The target is the bacterial quinol monooxygenase YgiN.

Target sequence: MIKLGLLITLEAKPDKEAALEFFLKSALPLAQNEPDTVTWYAFKINSNTFGIFDTFNSEQGRQAHLSGPVAQALIARANELLTKPPLIQNIDIPAYK

Starting nanobody, numbered sequentially along the chain: DVQLVESGGGLVQPGGSLRLSCAASGFTSRILAMGWFRQAPGKEREFIGAIIVSGGRTYYEVSEKGRFTISRDNSKNTLYLQMNSLRPEDTAVYYCAASLPLGPGDLRDYWGQGTLVTVSS

This is the structural model for those sequences.
């Protein structure tokens, strides 16, 4: 039962928009292998603004994702790809389908 | 750890077709995704599309859907870009990229040297 999520906002550096998009697409297999991550979406809002929306059944699952391979890879390349640190917002999910 | 070599570029008339190849060598068994990019003179490098190696799922930049097709031959570790209905604005250097994990939290991208496509009558 989905209860929790993360909304992550990513702002690409100039000349890094394509690299960030490729990074997000390349992270999909890593996210698929996270057993406690229920859903995972990478999205693009505009030319330099991207994000991740993912969901969990528990706080333990959310914390496992935040220390997992997708999060580690993003943090390791954040200074290279992003104008500022990822904006990470904890979400309660009161309804889903 | 991975070397990428693009080929198949050249001169083609408007409305024509061209198939680009990207041969991967080295630690290719770890590749998670491969993609195509292009860079026109004086422009930033732009994403065309990608394929996820496991399962073969493809993604395209919305404006390119329908004219370009990405496929991969897993046995040859070769990525293809089939381009149809080519226009002069498709003139660019086309680059192949591959993404692979080198360790926990270390997801690297590797790039080829590029192949030039010129669309002109």
């Amino acid at each position: 039962m989905i209860k929790l999520g993360l909304l992550i906002t990513l702002e690409a550096k100039p000349d890094k928009e394509a690299a960030l998009e490729f990074f997000l697409k390349s992270a999909l297999p890593l996210a698929q292998n996270e057993p406690d991550t229920v859903t995972w979406y990478a999205f693009k809002i505009n030319s330099n603004t991207f994000g991740i929306f993912d969901t969990f059944n528990s706080e333990q699952g959310r914390q496992a994702h935040l220390s997992g391979p997708v999060a580690q890879a993003l943090i390791a390349r954040a200074n290279e790809l992003l104008t500022k640190p990822p904006l990470i917002q904890n979400i309660d999910i009161p309804a889903y389908k | 750890d991975v070397q990428l070599v693009e080929s198949g570029g050249g001169l083609v008339q408007p409305g024509g077709s061209l198939r680009l190849s990207c041969a991967a060598s080295g630690f290719t068994s770890r590749i998670l995704a491969m993609g195509w990019f292009r860079q026109a003179p004086g422009k930033e490098r732009e994403f065309i599309g990608a394929i996820i190696v496991s399962g073969g799922r493809t993604y395209y930049e919305v404006s390119e859907k329908g004219r370009f097709t990405i496929s991969r031959d897993n046995s040859k570790n070769t990525l293809y870009l089939q381009m149809n209905s080519l226009r002069p604005e498709d003139t660019a250097v086309y680059y192949c990229a591959a993404s692979l994990p080198l360790g926990p939290g270390d997801l690297r991208d590797y790039w080829g040297q590029g192949t030039l496509v010129t669309v002109s009558s």

Every structure and binding outcome here is a computed prediction, not a measurement.

## Round 1: A97G

Problem: Binder Ala97, in CDR3, rests against target Phe22. Is A97G a predicted gain, loss or neutral change for binding?

Solution: Neutral, so Ala97 stays. Glycine only grazes Phe22, while binder Phe47 picks up target Ala18. The methyl group seems dispensable.

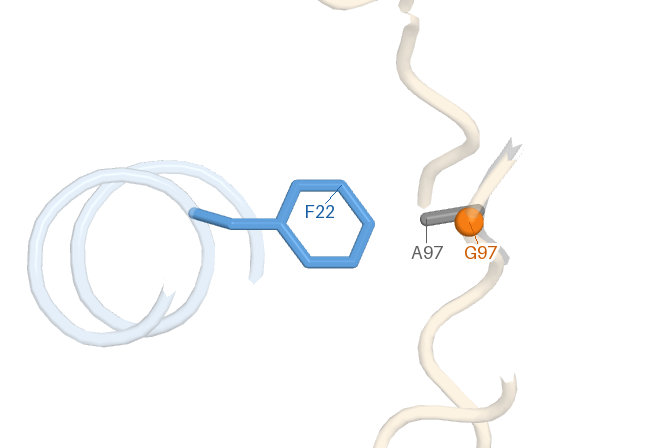
A97G beside target Phe22, with the old side chain gray, the new one orange and target residues blue. In every panel, a dashed line is a polar contact in that particular model; the text counts only contacts that most of the models share.

## Round 2: A97T

Problem: A97T puts a branched side chain where alanine meets target Phe22. Does it leave predicted binding intact?

Solution: No, it impairs it. No reliable pose emerges, but the space beside Phe22 may be too tight for threonine.

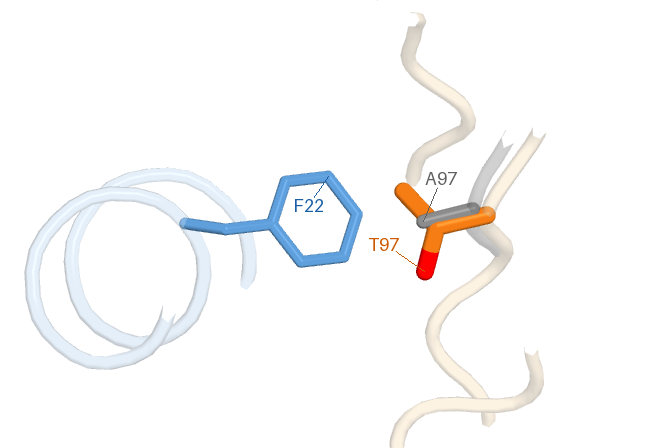
A97T beside target Phe22.

## Round 3: Y59L, S99T, P104L

Problem: In CDR2, Tyr59 contacts target Lys25 and Leu28. In CDR3, Ser99 touches target Phe22 and hydrogen-bonds to Ser26, while Pro104 grazes target Gln72. With Y59L, S99T and P104L, is predicted binding better or worse?

Solution: Far worse. The binder cannot be placed with confidence, and no single mutation can be blamed.

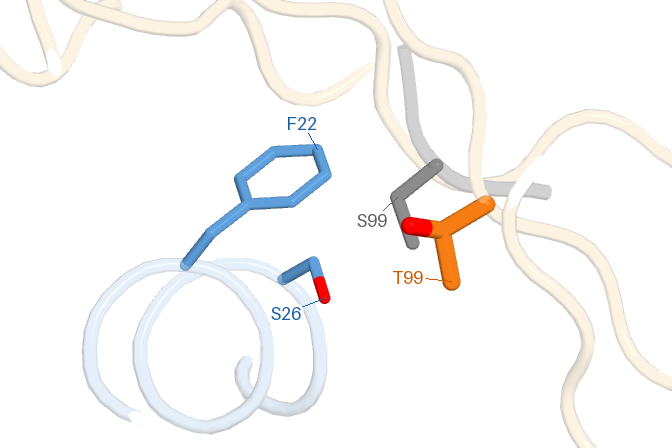
S99T with target Phe22 and Ser26.

## Round 4: G105I

Problem: Gly105 in CDR3 skims target Pro69, Gln72, Ala73 and Ala76. How would G105I change engagement?

Solution: It greatly weakens predicted engagement, leaving no trustworthy pose. The loop may need glycine's small size or backbone freedom beside this target helix.

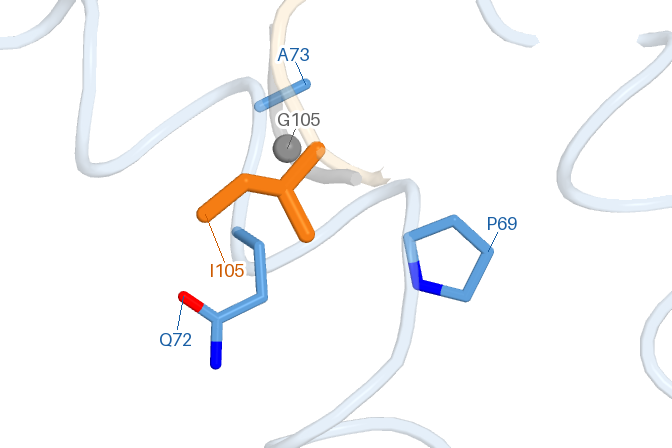
G105I with target Pro69, Gln72 and Ala73.

## Round 5: A98E

Problem: Ala98 in CDR3 hardly reaches target Phe22. If the working design acquires A98E, which way does binding move?

Solution: Sharply downward, in the prediction. The pose is uncertain, but a long, charged side chain may be hard to accommodate at the loop's base.

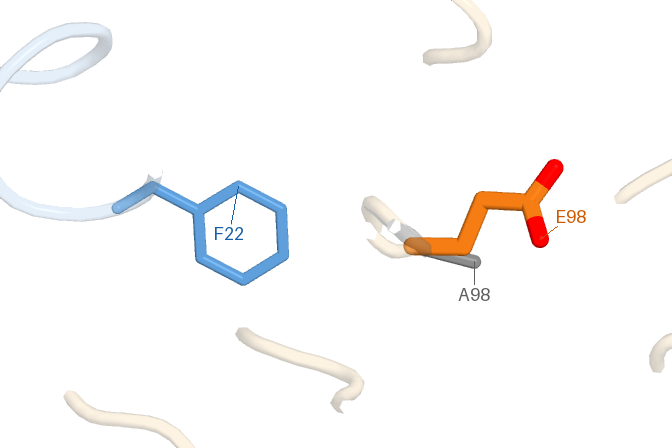
A98E laid onto the earlier design's pose, near target Phe22.

## Round 6: P101L

Problem: Pro101 in CDR3 makes no lasting target contact. Is P101L a gain, a loss or neutral?

Solution: A predicted gain, and P101L enters the working design. Leu101 meets target Leu30, and binder Leu107 adds target Ala27. Leucine's reach probably lets it cover hydrophobic surface that proline misses.

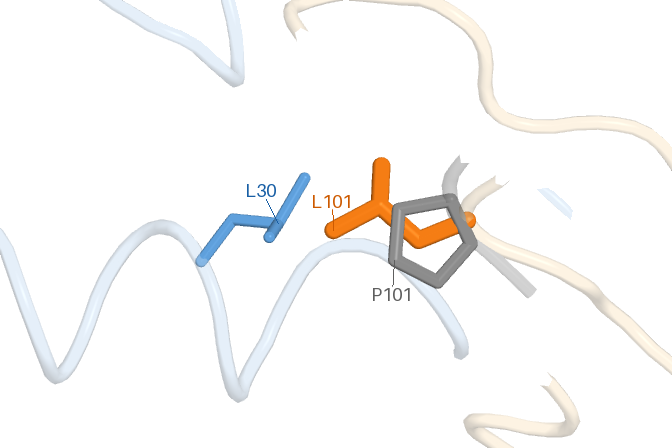
P101L with target Leu30.

## Round 7: L107V

Problem: Leu107 in CDR3 lies against target Phe23, Ser26 and Ala27, with a backbone hydrogen bond to Arg77. Does L107V leave binding intact?

Solution: Yes, predicted binding is essentially untouched, and Leu107 stays. Valine keeps only Phe23 of those partners but adds target Ala73. Binder Leu32 and Ile52 gain target Ser26 and Lys25 respectively, perhaps compensating.

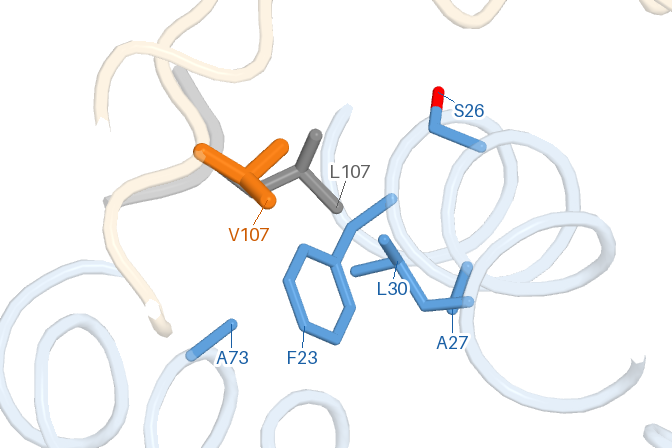
L107V with target Phe23, Ser26, Ala27, Leu30 and Ala73.

## Round 8: L107F

Problem: L107F enlarges the same leucine over target Phe23, Ser26 and Ala27. Is this variant expected to bind better or worse than the working design?

Solution: Much worse. The ring contacts target Phe23, Ser26, Leu30 and Ala73, but loses Ala27 and the Arg77 hydrogen bond. Binder Gly105 gains a backbone hydrogen bond to target Gln72, hinting that the bulk shifts the loop.

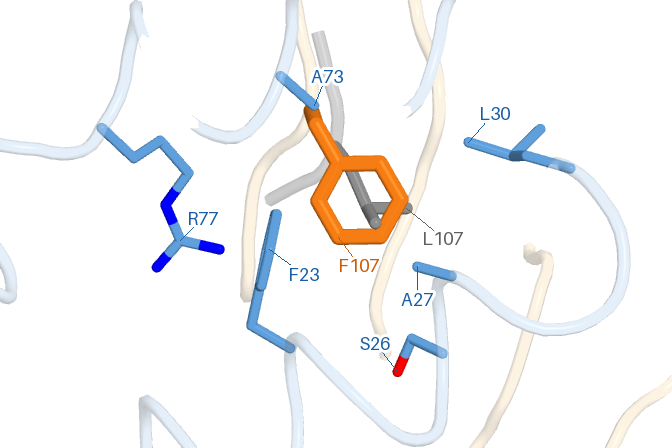
L107F with target Phe23, Ser26, Ala27, Leu30, Ala73 and Arg77.

## Round 9: S99A

Problem: Binder Ser99 touches target Phe22 and hydrogen-bonds to Ser26. How would S99A change engagement?

Solution: It strengthens modelled engagement and is carried forward. Alanine keeps the Phe22 contact without the hydrogen bond. That bond may not repay the cost of stripping water from serine's hydroxyl.

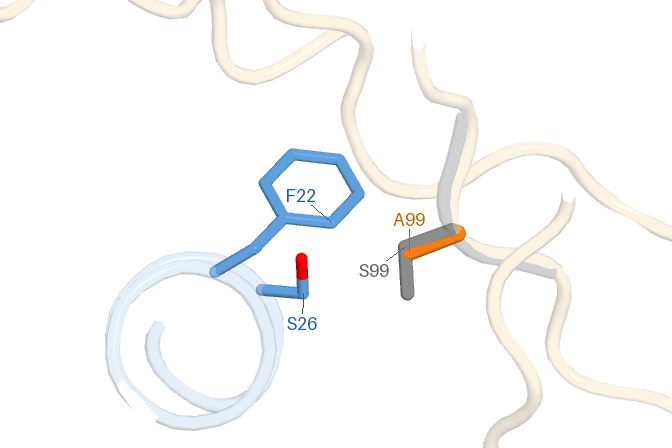
S99A with target Phe22 and Ser26.

## Round 10: A99N

Problem: Binder Ala99 now sits against target Phe22. Which way would A99N move binding?

Solution: Steeply downward, by prediction. Asparagine contacts target Phe22 and Ser26 and restores a hydrogen bond to Ser26, but burying a larger polar group probably costs more than the bond returns.

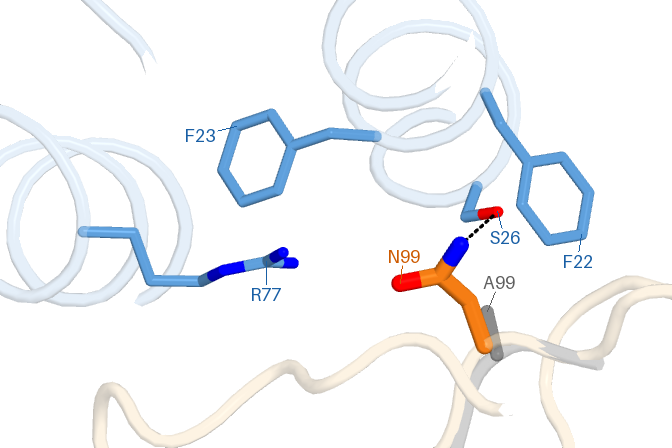
A99N with target Phe22, Phe23, Ser26 and Arg77.

## Round 11: A99I

Problem: A99I replaces that alanine on target Phe22 with a larger nonpolar residue. Is it a gain, a loss or neutral?

Solution: A large predicted loss. Isoleucine reaches target Phe22, Phe23 and Ser26, but contacts elsewhere rearrange: binder Leu32, Arg45 and Tyr59 lose target Leu30, Ala18 and Leu28 respectively. Bulk here seems to disturb how the binder sits.

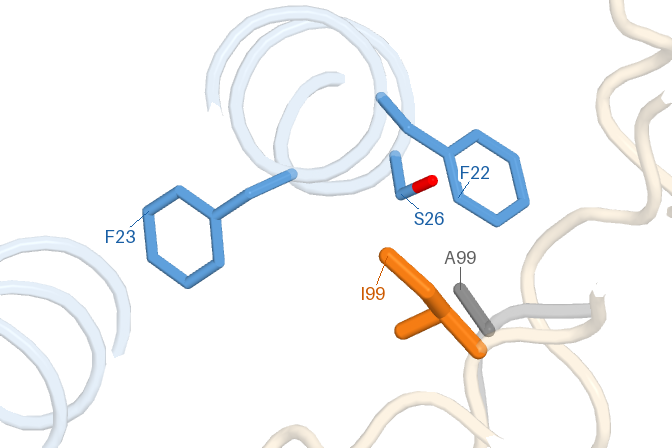
A99I with target Phe22, Phe23 and Ser26.

## Round 12: A98T

Problem: Binder Ala98 only brushes target Phe22. Does A98T leave predicted binding intact?

Solution: Yes, essentially unchanged, and Ala98 stays. Threonine is just as marginal a contact, suggesting that a modest, uncharged side chain fits here without contributing.

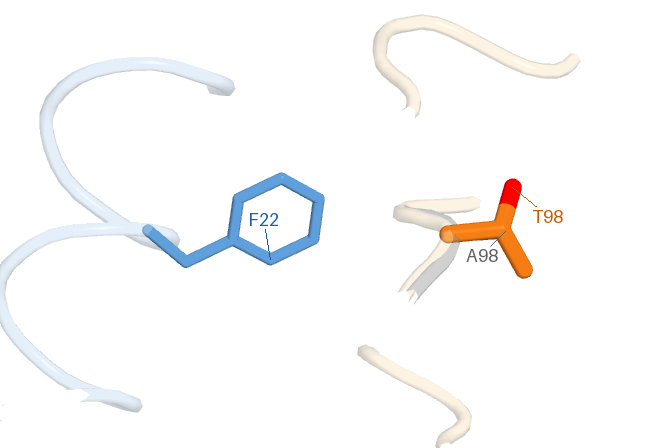
A98T near target Phe22.

## Round 13: L101V

Problem: Binder Leu101 leans on target Leu30. Does the L101V variant bind better or worse than the working design?

Solution: Worse; predicted binding drops. Valine holds no steady target contact, probably because it is too short to reach Leu30.

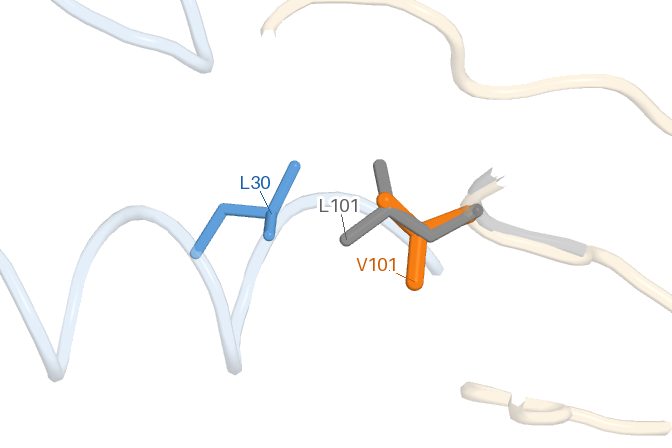
L101V with target Leu30.

## Round 14: I52F

Problem: Ile52 in CDR2 rests on target Pro29. How would I52F change engagement?

Solution: It strengthens predicted engagement and joins the working design. Phe52 lies against target Lys25, while binder Ser54 takes over Pro29 and hydrogen-bonds to target Gln32. Binder Glu61 gains a salt bridge to Lys25. These additions apparently outweigh lost packing on target Glu21 and Leu28.

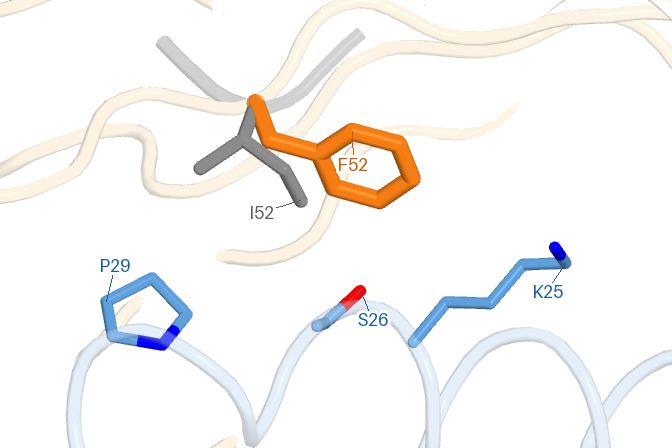
I52F with target Lys25, Ser26 and Pro29.

## Round 15: L32I, F52Y, R57K

Problem: Leu32 in CDR1 contacts target Leu30. In CDR2, Phe52 contacts target Lys25 and Arg57 has no steady partner. Which way would L32I, F52Y and R57K together move binding?

Solution: Upward, in the prediction, and all three are kept. Tyr52 hydrogen-bonds to the backbone of target Lys25 and covers Lys25, Leu28 and Pro29. Ile32 only grazes target Ser26 and Leu30, and Lys57 remains unengaged. Tyrosine is a plausible contributor, but its effect is not isolated.

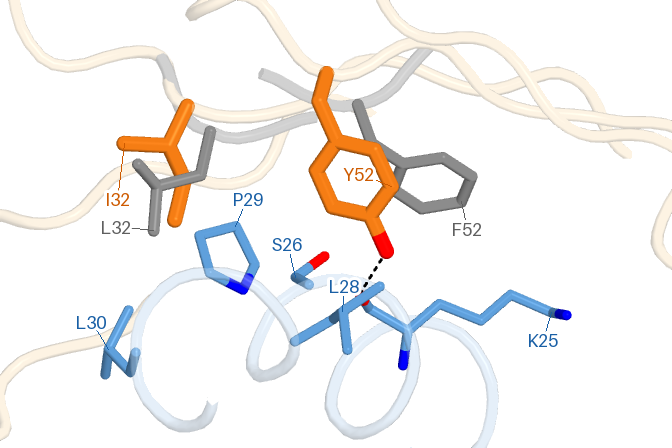
F52Y and L32I with target Lys25, Ser26, Leu28, Pro29 and Leu30.

## Round 16: Y59R

Problem: Binder Tyr59 lies against target Lys25. Is Y59R a gain, a loss or neutral?

Solution: Neutral for predicted binding, so Tyr59 stays. Arginine gives up Lys25 and merely brushes target Leu28, suggesting that this position now contributes little.

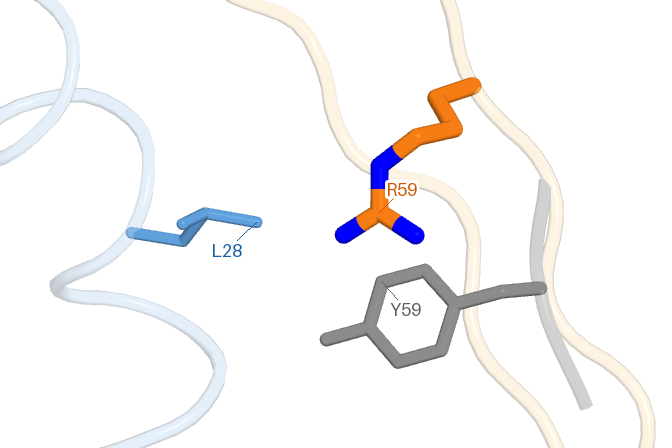
Y59R near target Leu28, with the old binder laid onto the new pose.

## Round 17: A99W

Problem: A99W puts an indole ring where binder Ala99 meets target Phe22. Does it leave binding intact?

Solution: No, it severely impairs predicted binding. No dependable pose results, but crowding would fit the losses with asparagine and isoleucine.

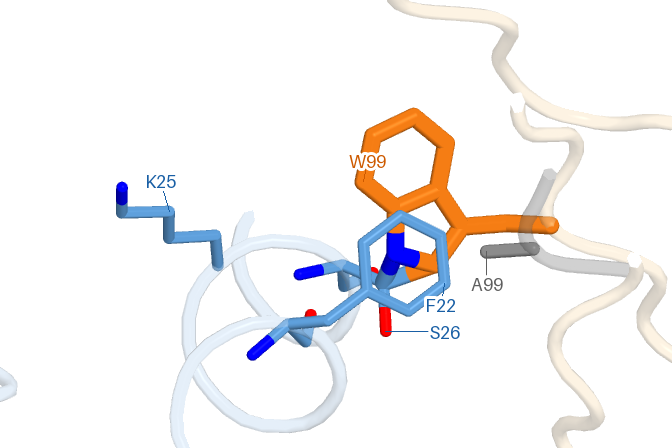
A99W with target Phe22, Lys25 and Ser26.

## Round 18: G105I, L107F, R108F

Problem: In CDR3, Gly105 skims the helix around target Gln72, Leu107 covers target Phe23, Ser26 and Ala27, and Arg108 grazes target Arg77. With G105I, L107F and R108F, is predicted binding better or worse?

Solution: Far worse, with no settled pose. G105I and L107F each cause a large loss alone in earlier designs. R108F does not rescue them, and its own effect is unknown.

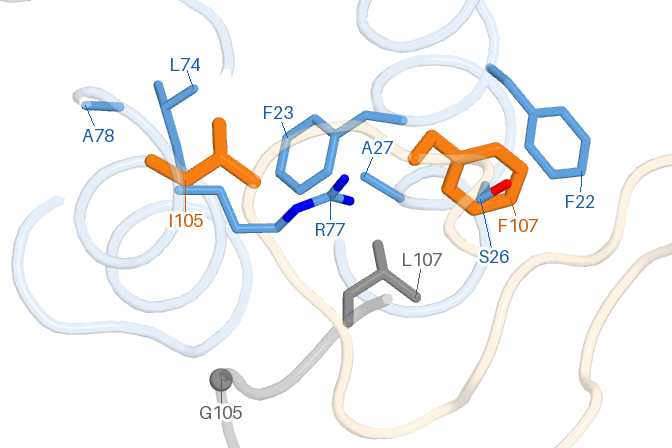
L107F and G105I laid onto the earlier design's pose, with target residues including Phe23, Ser26, Ala27 and Arg77.

## Round 19: G105L

Problem: Binder Gly105 lightly touches target Pro69, Gln72, Ala73 and Ala76. How would G105L change engagement?

Solution: It weakens predicted engagement, although leucine settles against target Pro69 and Gln72. Those contacts do not explain the loss. As with isoleucine, the loop may miss glycine's compactness or flexibility.

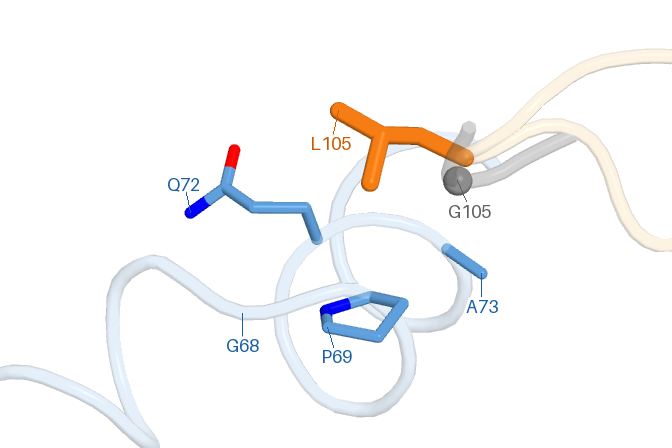
G105L with target Gly68, Pro69, Gln72 and Ala73.

## What the predictions favor

The best design carries L32I, I52Y, R57K, S99A and P101L. It is predicted to bind far better than the start, with a confidently modelled interface.

Final sequence: DVQLVESGGGLVQPGGSLRLSCAASGFTSRIIAMGWFRQAPGKEREFIGAIYVSGGKTYYEVSEKGRFTISRDNSKNTLYLQMNSLRPEDTAVYYCAAALLLGPGDLRDYWGQGTLVTVSS

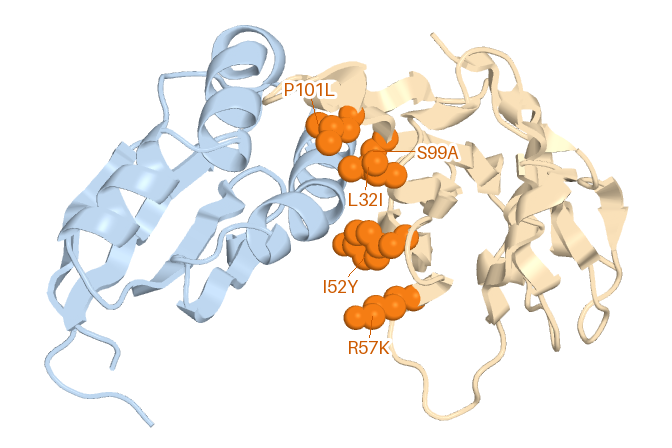
The final complex, with the target pale blue, the binder pale orange and side chains that differ from the start as orange spheres.

The predictions favor a close, largely hydrophobic fit along the target helix from Ala18 to Leu30. Target Phe22 is central, surrounded by binder Phe37, Ala97, Ala99, Asp109 and Trp111. Small side chains suit this spot: alanine or glycine at binder position 97, and alanine at 99.

Farther along, the models prefer leucine at 101 to reach target Leu30, and leucine or valine at 107 against target Phe23. An aromatic ring suits position 52 beside target Lys25, where tyrosine can also hydrogen-bond to the backbone. Binder Asp109 forms a salt bridge with target Arg77, though its importance is untested. Position 59 tolerates arginine, and 98 tolerates threonine.

The predictions argue against threonine at 97, glutamate at 98, larger residues at 99, valine at 101, bulky replacements for Gly105 and phenylalanine at 107. Extra size appears to help where it spans a gap and to hurt where the fit is already close, even when it adds contacts.